Minibinder design against a MaoC-like domain-containing protein

The target is a MaoC-like domain-containing protein from Chloropicon primus, possibly a single domain of it. The site is an exposed strand edge and the surface beside it, addressed here by a 66-residue minibinder. All structures and outcomes are predictions, with no affinity measurement behind them.

Target sequence: MAMAMAMATRCSRSVCTAMASSTASMSCTSRDIVAIGDAYVKEASFTPEDVKQFVHLTGDENPIHQKAVALVPGWLTASIFPSIIGSEFPGSLYLEQSVRFKKKIYVGEGLTAKLVVKRVQGRQAVFDTQCFHDDTGEVVVEGEARALLKQGKGGKQ

Starting binder: QIRLRNMDVSKIITVDGVPFGFRLRGRLLTIRILSKEPISYEESERLANEAKAEFQRYLEELERQQ

Predicted complex (target, then binder):
Amino acid sequence: MAMAMAMATRCSRSVCTAMASSTASMSCTSRDIVAIGDAYVKEASFTPEDVKQFVHLTGDENPIHQKAVALVPGWLTASIFPSIIGSEFPGSLYLEQSVRFKKKIYVGEGLTAKLVVKRVQGRQAVFDTQCFHDDTGEVVVEGEARALLKQGKGGKQ
Amino acid sequence: QIRLRNMDVSKIITVDGVPFGFRLRGRLLTIRILSKEPISYEESERLANEAKAEFQRYLEELERQQ
């Protein structure tokens, strides 16, 4: 709350005027945190132990996750998206996530998660979220996230 | 590839007048659009793909120098 107000104040006329005297002031608050098209790309894979810990934590007793070549729970894969936002924007709040699970993922398979800023509304940002299977290039998880961001760098006055 | 994952590598790559700030740290790649004028989501994706190809070549050159 207070930190968000201080950041908006710091992005006031002096900063915007110094950096871009033409049009930058109207996007100053948006540009201080994220801009449309900003992207975050992370490689990941899950071990049998990762799956075991996740299903234990959540109480998921579905036997498809307990076979020798375990199916990775879709929500474990999707958890990569908030992990990126939380790490890049300490103090942020993850507000919403839609998810469609399109392909099965097994332990040991390489994955690439990608978030791209689609919309910015003050300190809220909407991300396209996708996860790709590295070997096939296919989208295995897709959806949209909304988060209330907190500026990780740049500080407050 | 593996050695670069333990380094903080940053590079600005400009495509069609749009500067993209790349940062690779560990397994996370951050791509920030640094233009003064906003661009559309669709245009950003097209330009970012070109910029990523150049960044990949930059990483390969860094790897070759090691």
């Amino acid at each position: 709350m207070a930190m968000a107000m201080a950041m908006a104040t710091r992005c006031s006329r002096s900063v915007c005027t110094a950096m871009a005297s033409s049009t930058a002031s109207m996007s100053c608050t948006s540009r201080d945190i994220v801009a449309i098209g900003d992207a975050y790309v992370k490689e990941a894979s899950f071990t049998p132990e990762d799956v075991k810990q996740f299903v234990h934590l959540t109480g998921d007793e579905n036997p498809i996750h307990q076979k020798a070549v375990a199916l990775v729970p879709g929500w474990l894969t999707a958890s990569i998206f908030p992990s990126i936002i939380g790490s890049e924007f300490p103090g942020s709040l993850y507000l919403e996530q839609s998810v469609r699970f399109k392909k099965k993922i097994y332990v040991g398979e390489g994955l690439t998660a990608k978030l791209v800023v689609k919309r910015v509304q003050g300190r809220q940002a909407v991300f396209d979220t996708q996860c790709f299977h590295d070997d096939t290039g296919e989208v295995v998880v897709e959806g949209e996230a909304r988060a209330l961001l907190k500026q990780g760098k740049g500080g407050k006055q | 590839q593996i050695r670069l994952r333990n380094m903080d590598v940053s590079k600005i790559i400009t495509v069609d007048g749009v500067p993209f700030g790349f940062r690779l740290r560990g397994r996370l790649l951050t791509i920030r659009i640094l233009s003064k004028e906003p661009i559309s989501y669709e245009e950003s994706e097209r330009l970012a793909n070109e910029a990523k190809a150049e960044f990949q070549r930059y990483l390969e050159e860094l790897e070759r120098q090691q």

At the start, the binder's third strand pairs with the target strand running from G37 to E43, while the binder's helix lies near target I36, K114, V116 to K118 and D128. Mutations always refer to the binder. Each design is built from, and compared with, the incumbent, meaning the best design so far.

Design 1. Y41P and R64K both fall in the helix. Binder Y41 rests against target I36, V116, V117, K118 and D128 and hydrogen-bonds to D128, whereas R64 has no lasting contact. The design ranks far lower. Neither new residue holds the target, and the binder adopts a different pose. Proline removes the aromatic ring and can distort a helix, making it the likelier cause.

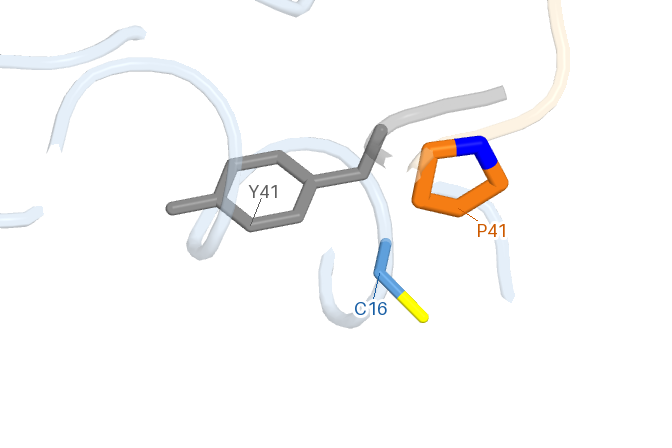
Y41P near target C16, with the old binder overlaid on the new pose; old side chains are gray, new ones orange and target residues blue. Each close-up shows one of several predicted models, with close polar atoms joined by dashes; the text follows the consensus of the predictions, so the two can differ.

Design 2. L28N and L29W alter the pairing strand, where L28 leans on target Y40 and L29 shares a backbone hydrogen bond with target V41. Together they are predicted to diminish binding sharply. No reliable pose emerges, so the new contacts are unknown. Asparagine's poor fit to strands or tryptophan's bulk could be responsible.

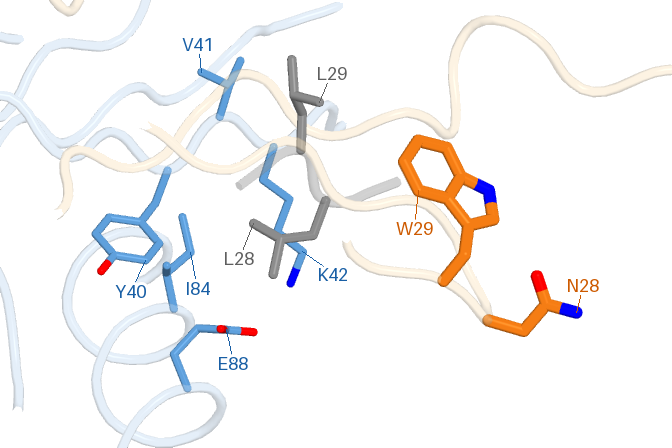
L28N and L29W overlaid on the earlier pose, with target Y40, V41, K42, I84 and E88.

Design 3. I33V accompanies Y41P. Binder I33 touches target G37 and makes a backbone hydrogen bond to D38, while Y41 covers the patch around target V116. By the score, the result is much inferior. Although the binder moves, V33 keeps both interactions. P41 makes none, which points toward the loss of tyrosine.

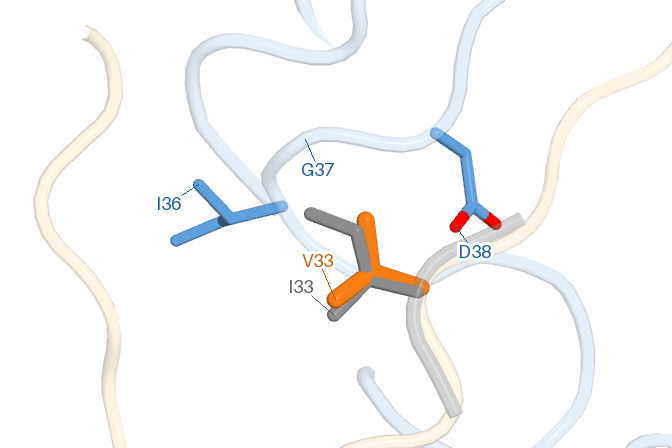
I33V beside target I36, G37 and D38.

Design 4. Y41G removes the ring from that patch, and K52F replaces a lysine that sits close to the like-charged target K114. This design ranks far below the incumbent. In the altered pose, G41 is out of contact and F52 only grazes target A8. Any relief from repulsion is probably outweighed by lost packing and by glycine's flexibility in a helix.

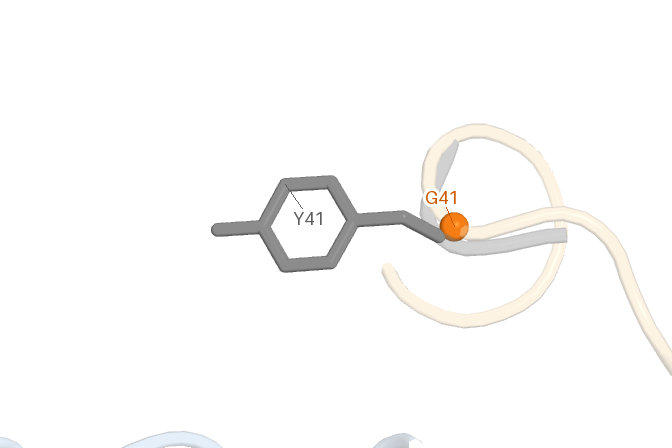
Y41G, with the old binder overlaid on the new pose and no target residue close enough to draw.

Design 5. R27H changes a loop residue whose backbone hydrogen-bonds to target E43, and Y41H puts a smaller ring in place of the tyrosine on the V116 patch. A large drop in binding is predicted. The binder repositions, with H27 keeping the backbone bond and also touching target K42. H41 finds no steady partner, suggesting that a more polar ring cannot stand in for tyrosine.

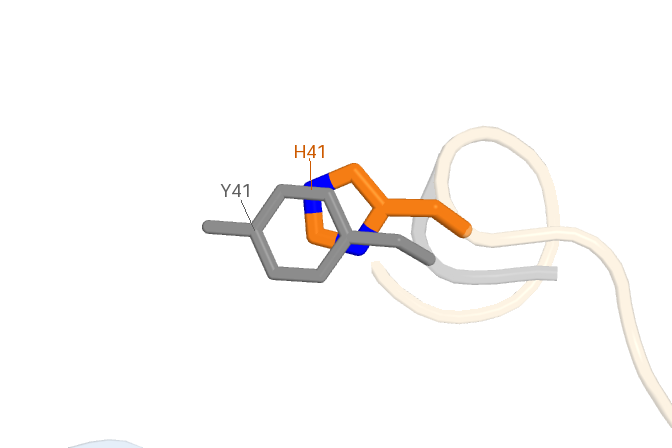
Y41H, with the old binder overlaid on the new pose and no target residue within drawing range.

Design 6. K52E reverses the charge facing target K114, and E54R changes a helix residue with no stable contact. The pair is predicted to boost binding, and this design becomes the incumbent. E52 forms a salt bridge with K114, while R54 stays off the target. The pose adjusts, and binder Y41 loses both its packing and its hydrogen bond with target D128. Turning repulsion into attraction is the likely benefit, though R54 may contribute indirectly.

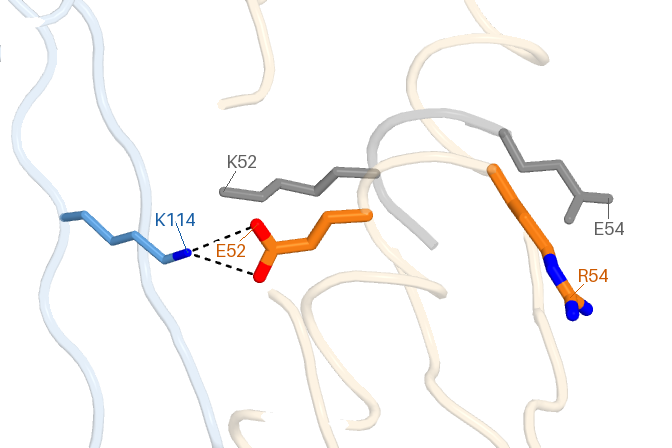
K52E and E54R, shown with target K114.

Design 7. Q1L and R27W change loop residues that, in the new incumbent, only brush the target: Q1 at T112 and F132, and R27 at V41, K42 and E43. The ranking is essentially unchanged, so neither is kept. With some movement of the binder, L1 settles against T112 and F132, W27 touches E43 and bonds to its backbone, and binder L28 reaches target K42. These additions at the rim apparently bring little net benefit.

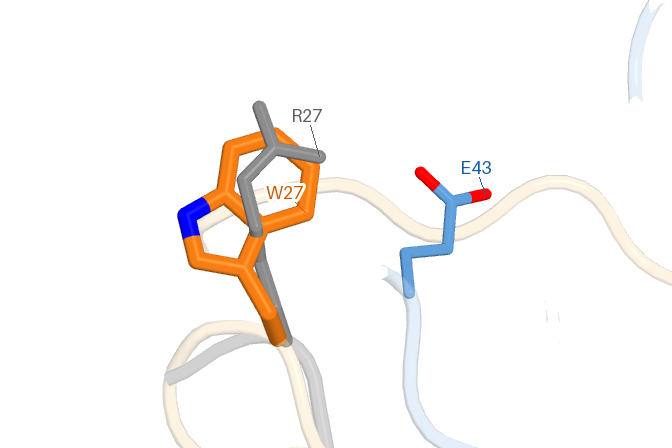
R27W next to target E43.

Design 8. L28F and L29T return to the strand. L28 lightly touches target V41, K42 and E88, and L29 is backbone-bonded to V41. The design is inferior by the score. In a displaced pose, F28 meets target K42 and I84, T29 keeps the V41 bond and adds one to the backbone of target R10, and binder R27 rests on E43. These gains do not explain the decline.

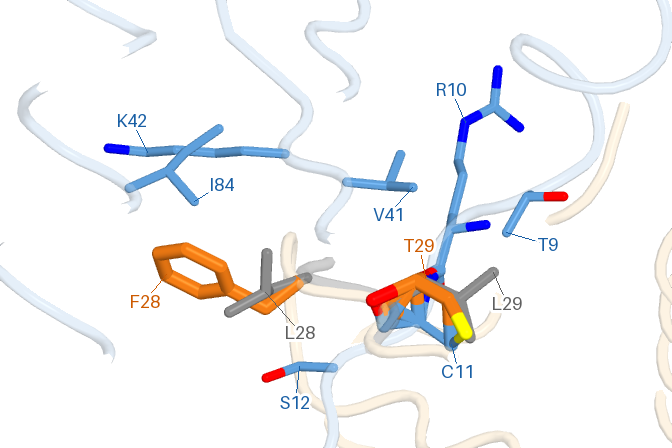
L28F and L29T with target R10, V41, K42 and I84, the old binder overlaid on the new pose.

Design 9. K36S changes a loop residue that is free of the target, and Y41P replaces the tyrosine now lying on target I36, V116, V117 and K118. The design ranks much lower. Neither S36 nor P41 makes a lasting contact, although binder L28 reaches target I84 as the pose moves. The salt bridge inherited from design 6 seems unable to make the tyrosine dispensable.

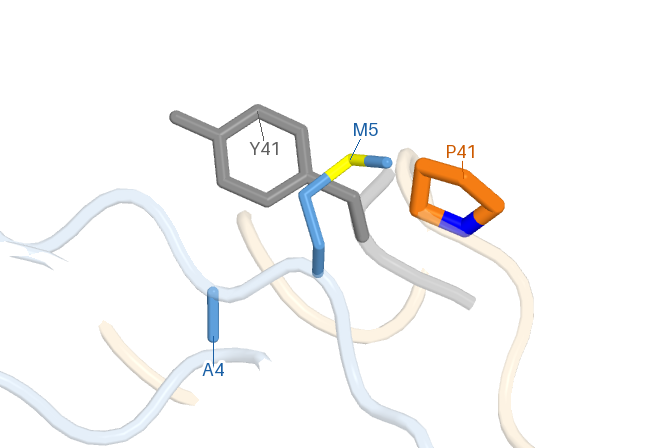
Y41P near target A4 and M5, with the old binder overlaid on the new pose.

Design 10. R32L and E52R each replace a salt-bridging residue: R32 lies against and pairs with target D38, and E52 pairs with target K114. Predicted binding diminishes. L32 touches target T9 and D38 but cannot pair charges, R52 puts positive charge back beside K114, and binder L28 meets target Y40 in the changed pose. Lost charge complementarity probably explains the result, though the two effects cannot be separated.

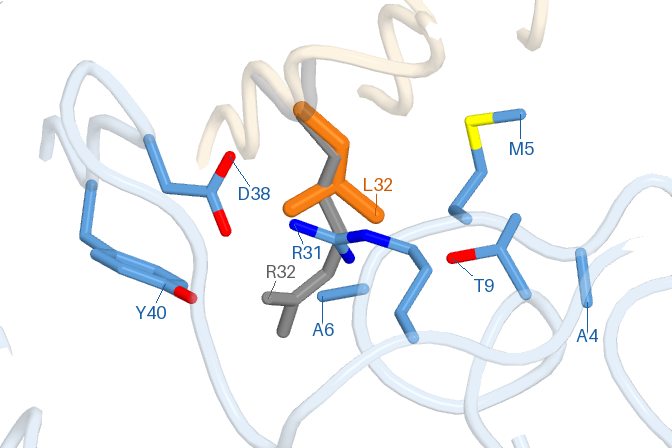
R32L among target T9, D38 and Y40, with the old binder overlaid on the new pose.

Design 11. L28Q replaces the leucine skimming target V41, K42 and E88, and Y41D puts an acid in place of the ring on the V116 patch. The score marks this design as far inferior. After the binder moves, Q28 makes only glancing contacts, T30 hydrogen-bonds to target E88, and D41 is disengaged. A short, charged side chain presumably suits the largely nonpolar patch poorly, even with target K118 nearby.

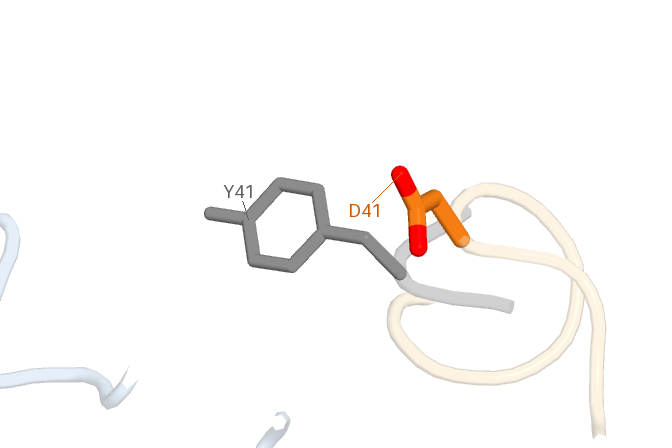
Y41D, with the old binder overlaid on the new pose and no target residue near enough to show.

Design 12. I39L changes a loop residue that grazes target I36, and Y41A trims the tyrosine covering I36 and V116 to K118. Binding is predicted to diminish greatly. The pose drifts, and neither new residue keeps hold of the target. Because alanine suits helices, the missing side chain looks a better explanation than helix damage, although I39L may share the cost.

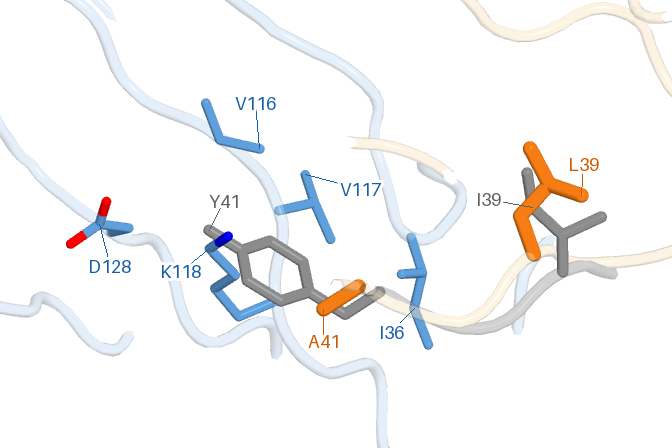
Y41A and I39L, shown with target I36, V116, V117, K118 and D128.

Design 13. I33M replaces the binder residue touching target G37 and bonded to D38, while Y41P takes the ring from the V116 patch. The incumbent ranks far higher than this variant. M33 merely brushes D38, P41 has no steady contact, and binder L28 moves against target I84. The tyrosine's loss could suffice, but methionine may also fit the strand less well than a beta-branched residue.

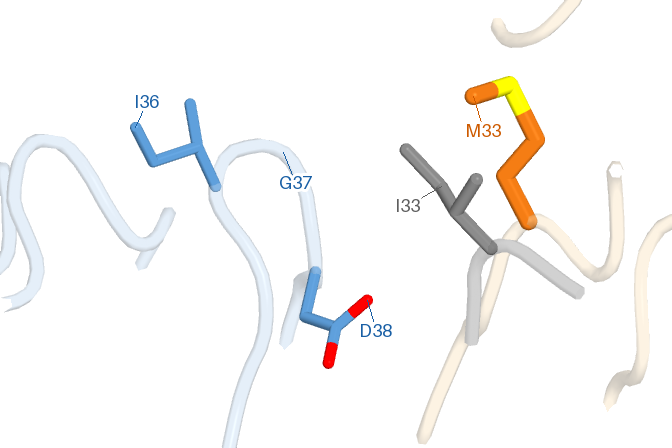
I33M alongside target I36, G37 and D38.

Design 14. L29I alters the residue backbone-bonded to target V41, and K36N alters one with no regular partner. The design ranks lower. In the new placement, I29 retains the bond and touches target M3 and M7, while N36 grazes target S27. The contacts offer no clear reason for the drop.

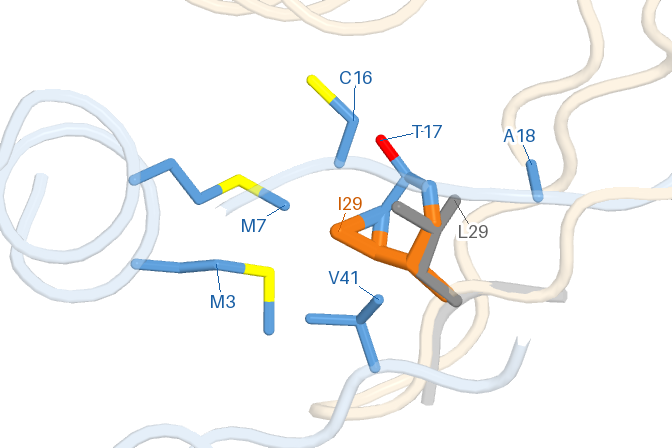
L29I with target M3, M7 and V41, the old binder overlaid on the new pose.

Design 15. R3A and I39A shorten loop residues that lightly touch target E43 and I36, respectively. The result is markedly inferior by the score. The binder moves, yet both alanines keep those faint contacts, so the interface does not account for the loss. One of the original side chains may support the binder's own fold.

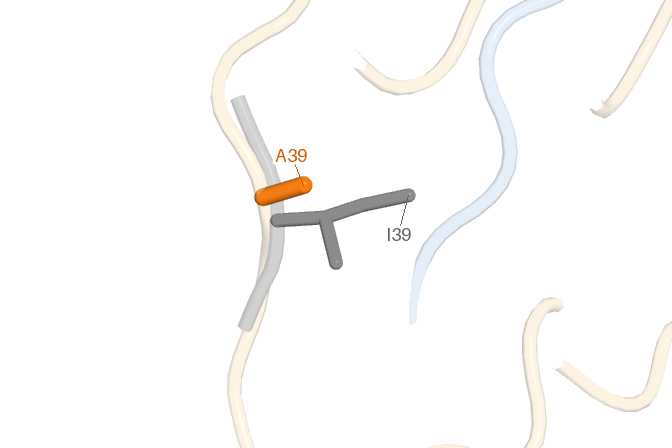
I39A, with the old binder overlaid on the new pose and no target residue close enough to appear.

Design 16. T30V and I33V both lie in the pairing strand, where T30 rests on target Y40 and binder I33 touches G37 and bonds to D38. The design ranks higher, and both mutations are kept. The pose adjusts, but the valines have the same partners as before. Replacing threonine's hydroxyl with a methyl may suit the Y40 ring, and valine favors strands, though neither mutation can be credited alone.

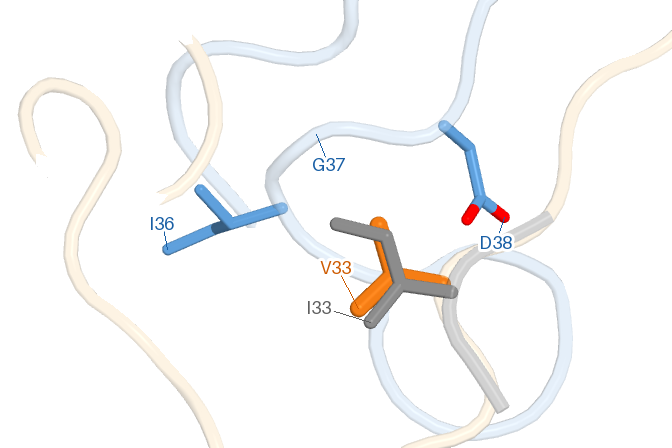
I33V with target I36, G37 and D38.

The best design overall is design 16, which carries T30V, I33V, K52E and E54R. It is predicted to bind better than the starting binder, and its modelled interface is confident.

Final binder: QIRLRNMDVSKIITVDGVPFGFRLRGRLLVIRVLSKEPISYEESERLANEAEARFQRYLEELERQQ

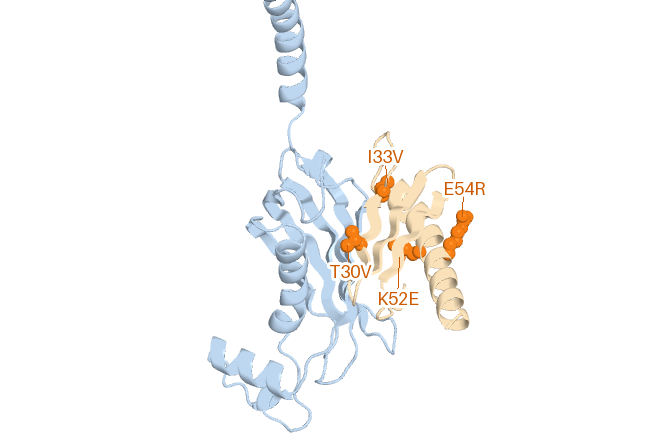
The final complex, with the target pale blue, the binder pale orange and side chains that differ from the start as orange spheres.

The predictions favor a binder that extends the target's sheet and covers the patch beside it. Binder R27, L29, I31 and V33 use their backbones to bond with target E43, V41, A39 and D38, and binder L4 adds packing along V41 to E43 and another bond to E43. Small, beta-branched, nonpolar side chains suit positions 30 and 33, facing target Y40 and G37. The leucines at 28 and 29 are best retained, since every design changing either ranks lower.

In the helix, position 41 favors tyrosine against target I36, V116, V117 and K118; its hydrogen bond to D128 appears optional. Every design with proline, glycine, histidine, aspartate or alanine there ranks far lower, though each carries a second mutation. Charges should complement the target, with an acid at binder 52 for K114 and arginine at binder 32 for D38. The predictions argue against positive charge at 52, against trimming binder R3 and I39 together, and against counting on extra rim contacts to improve binding.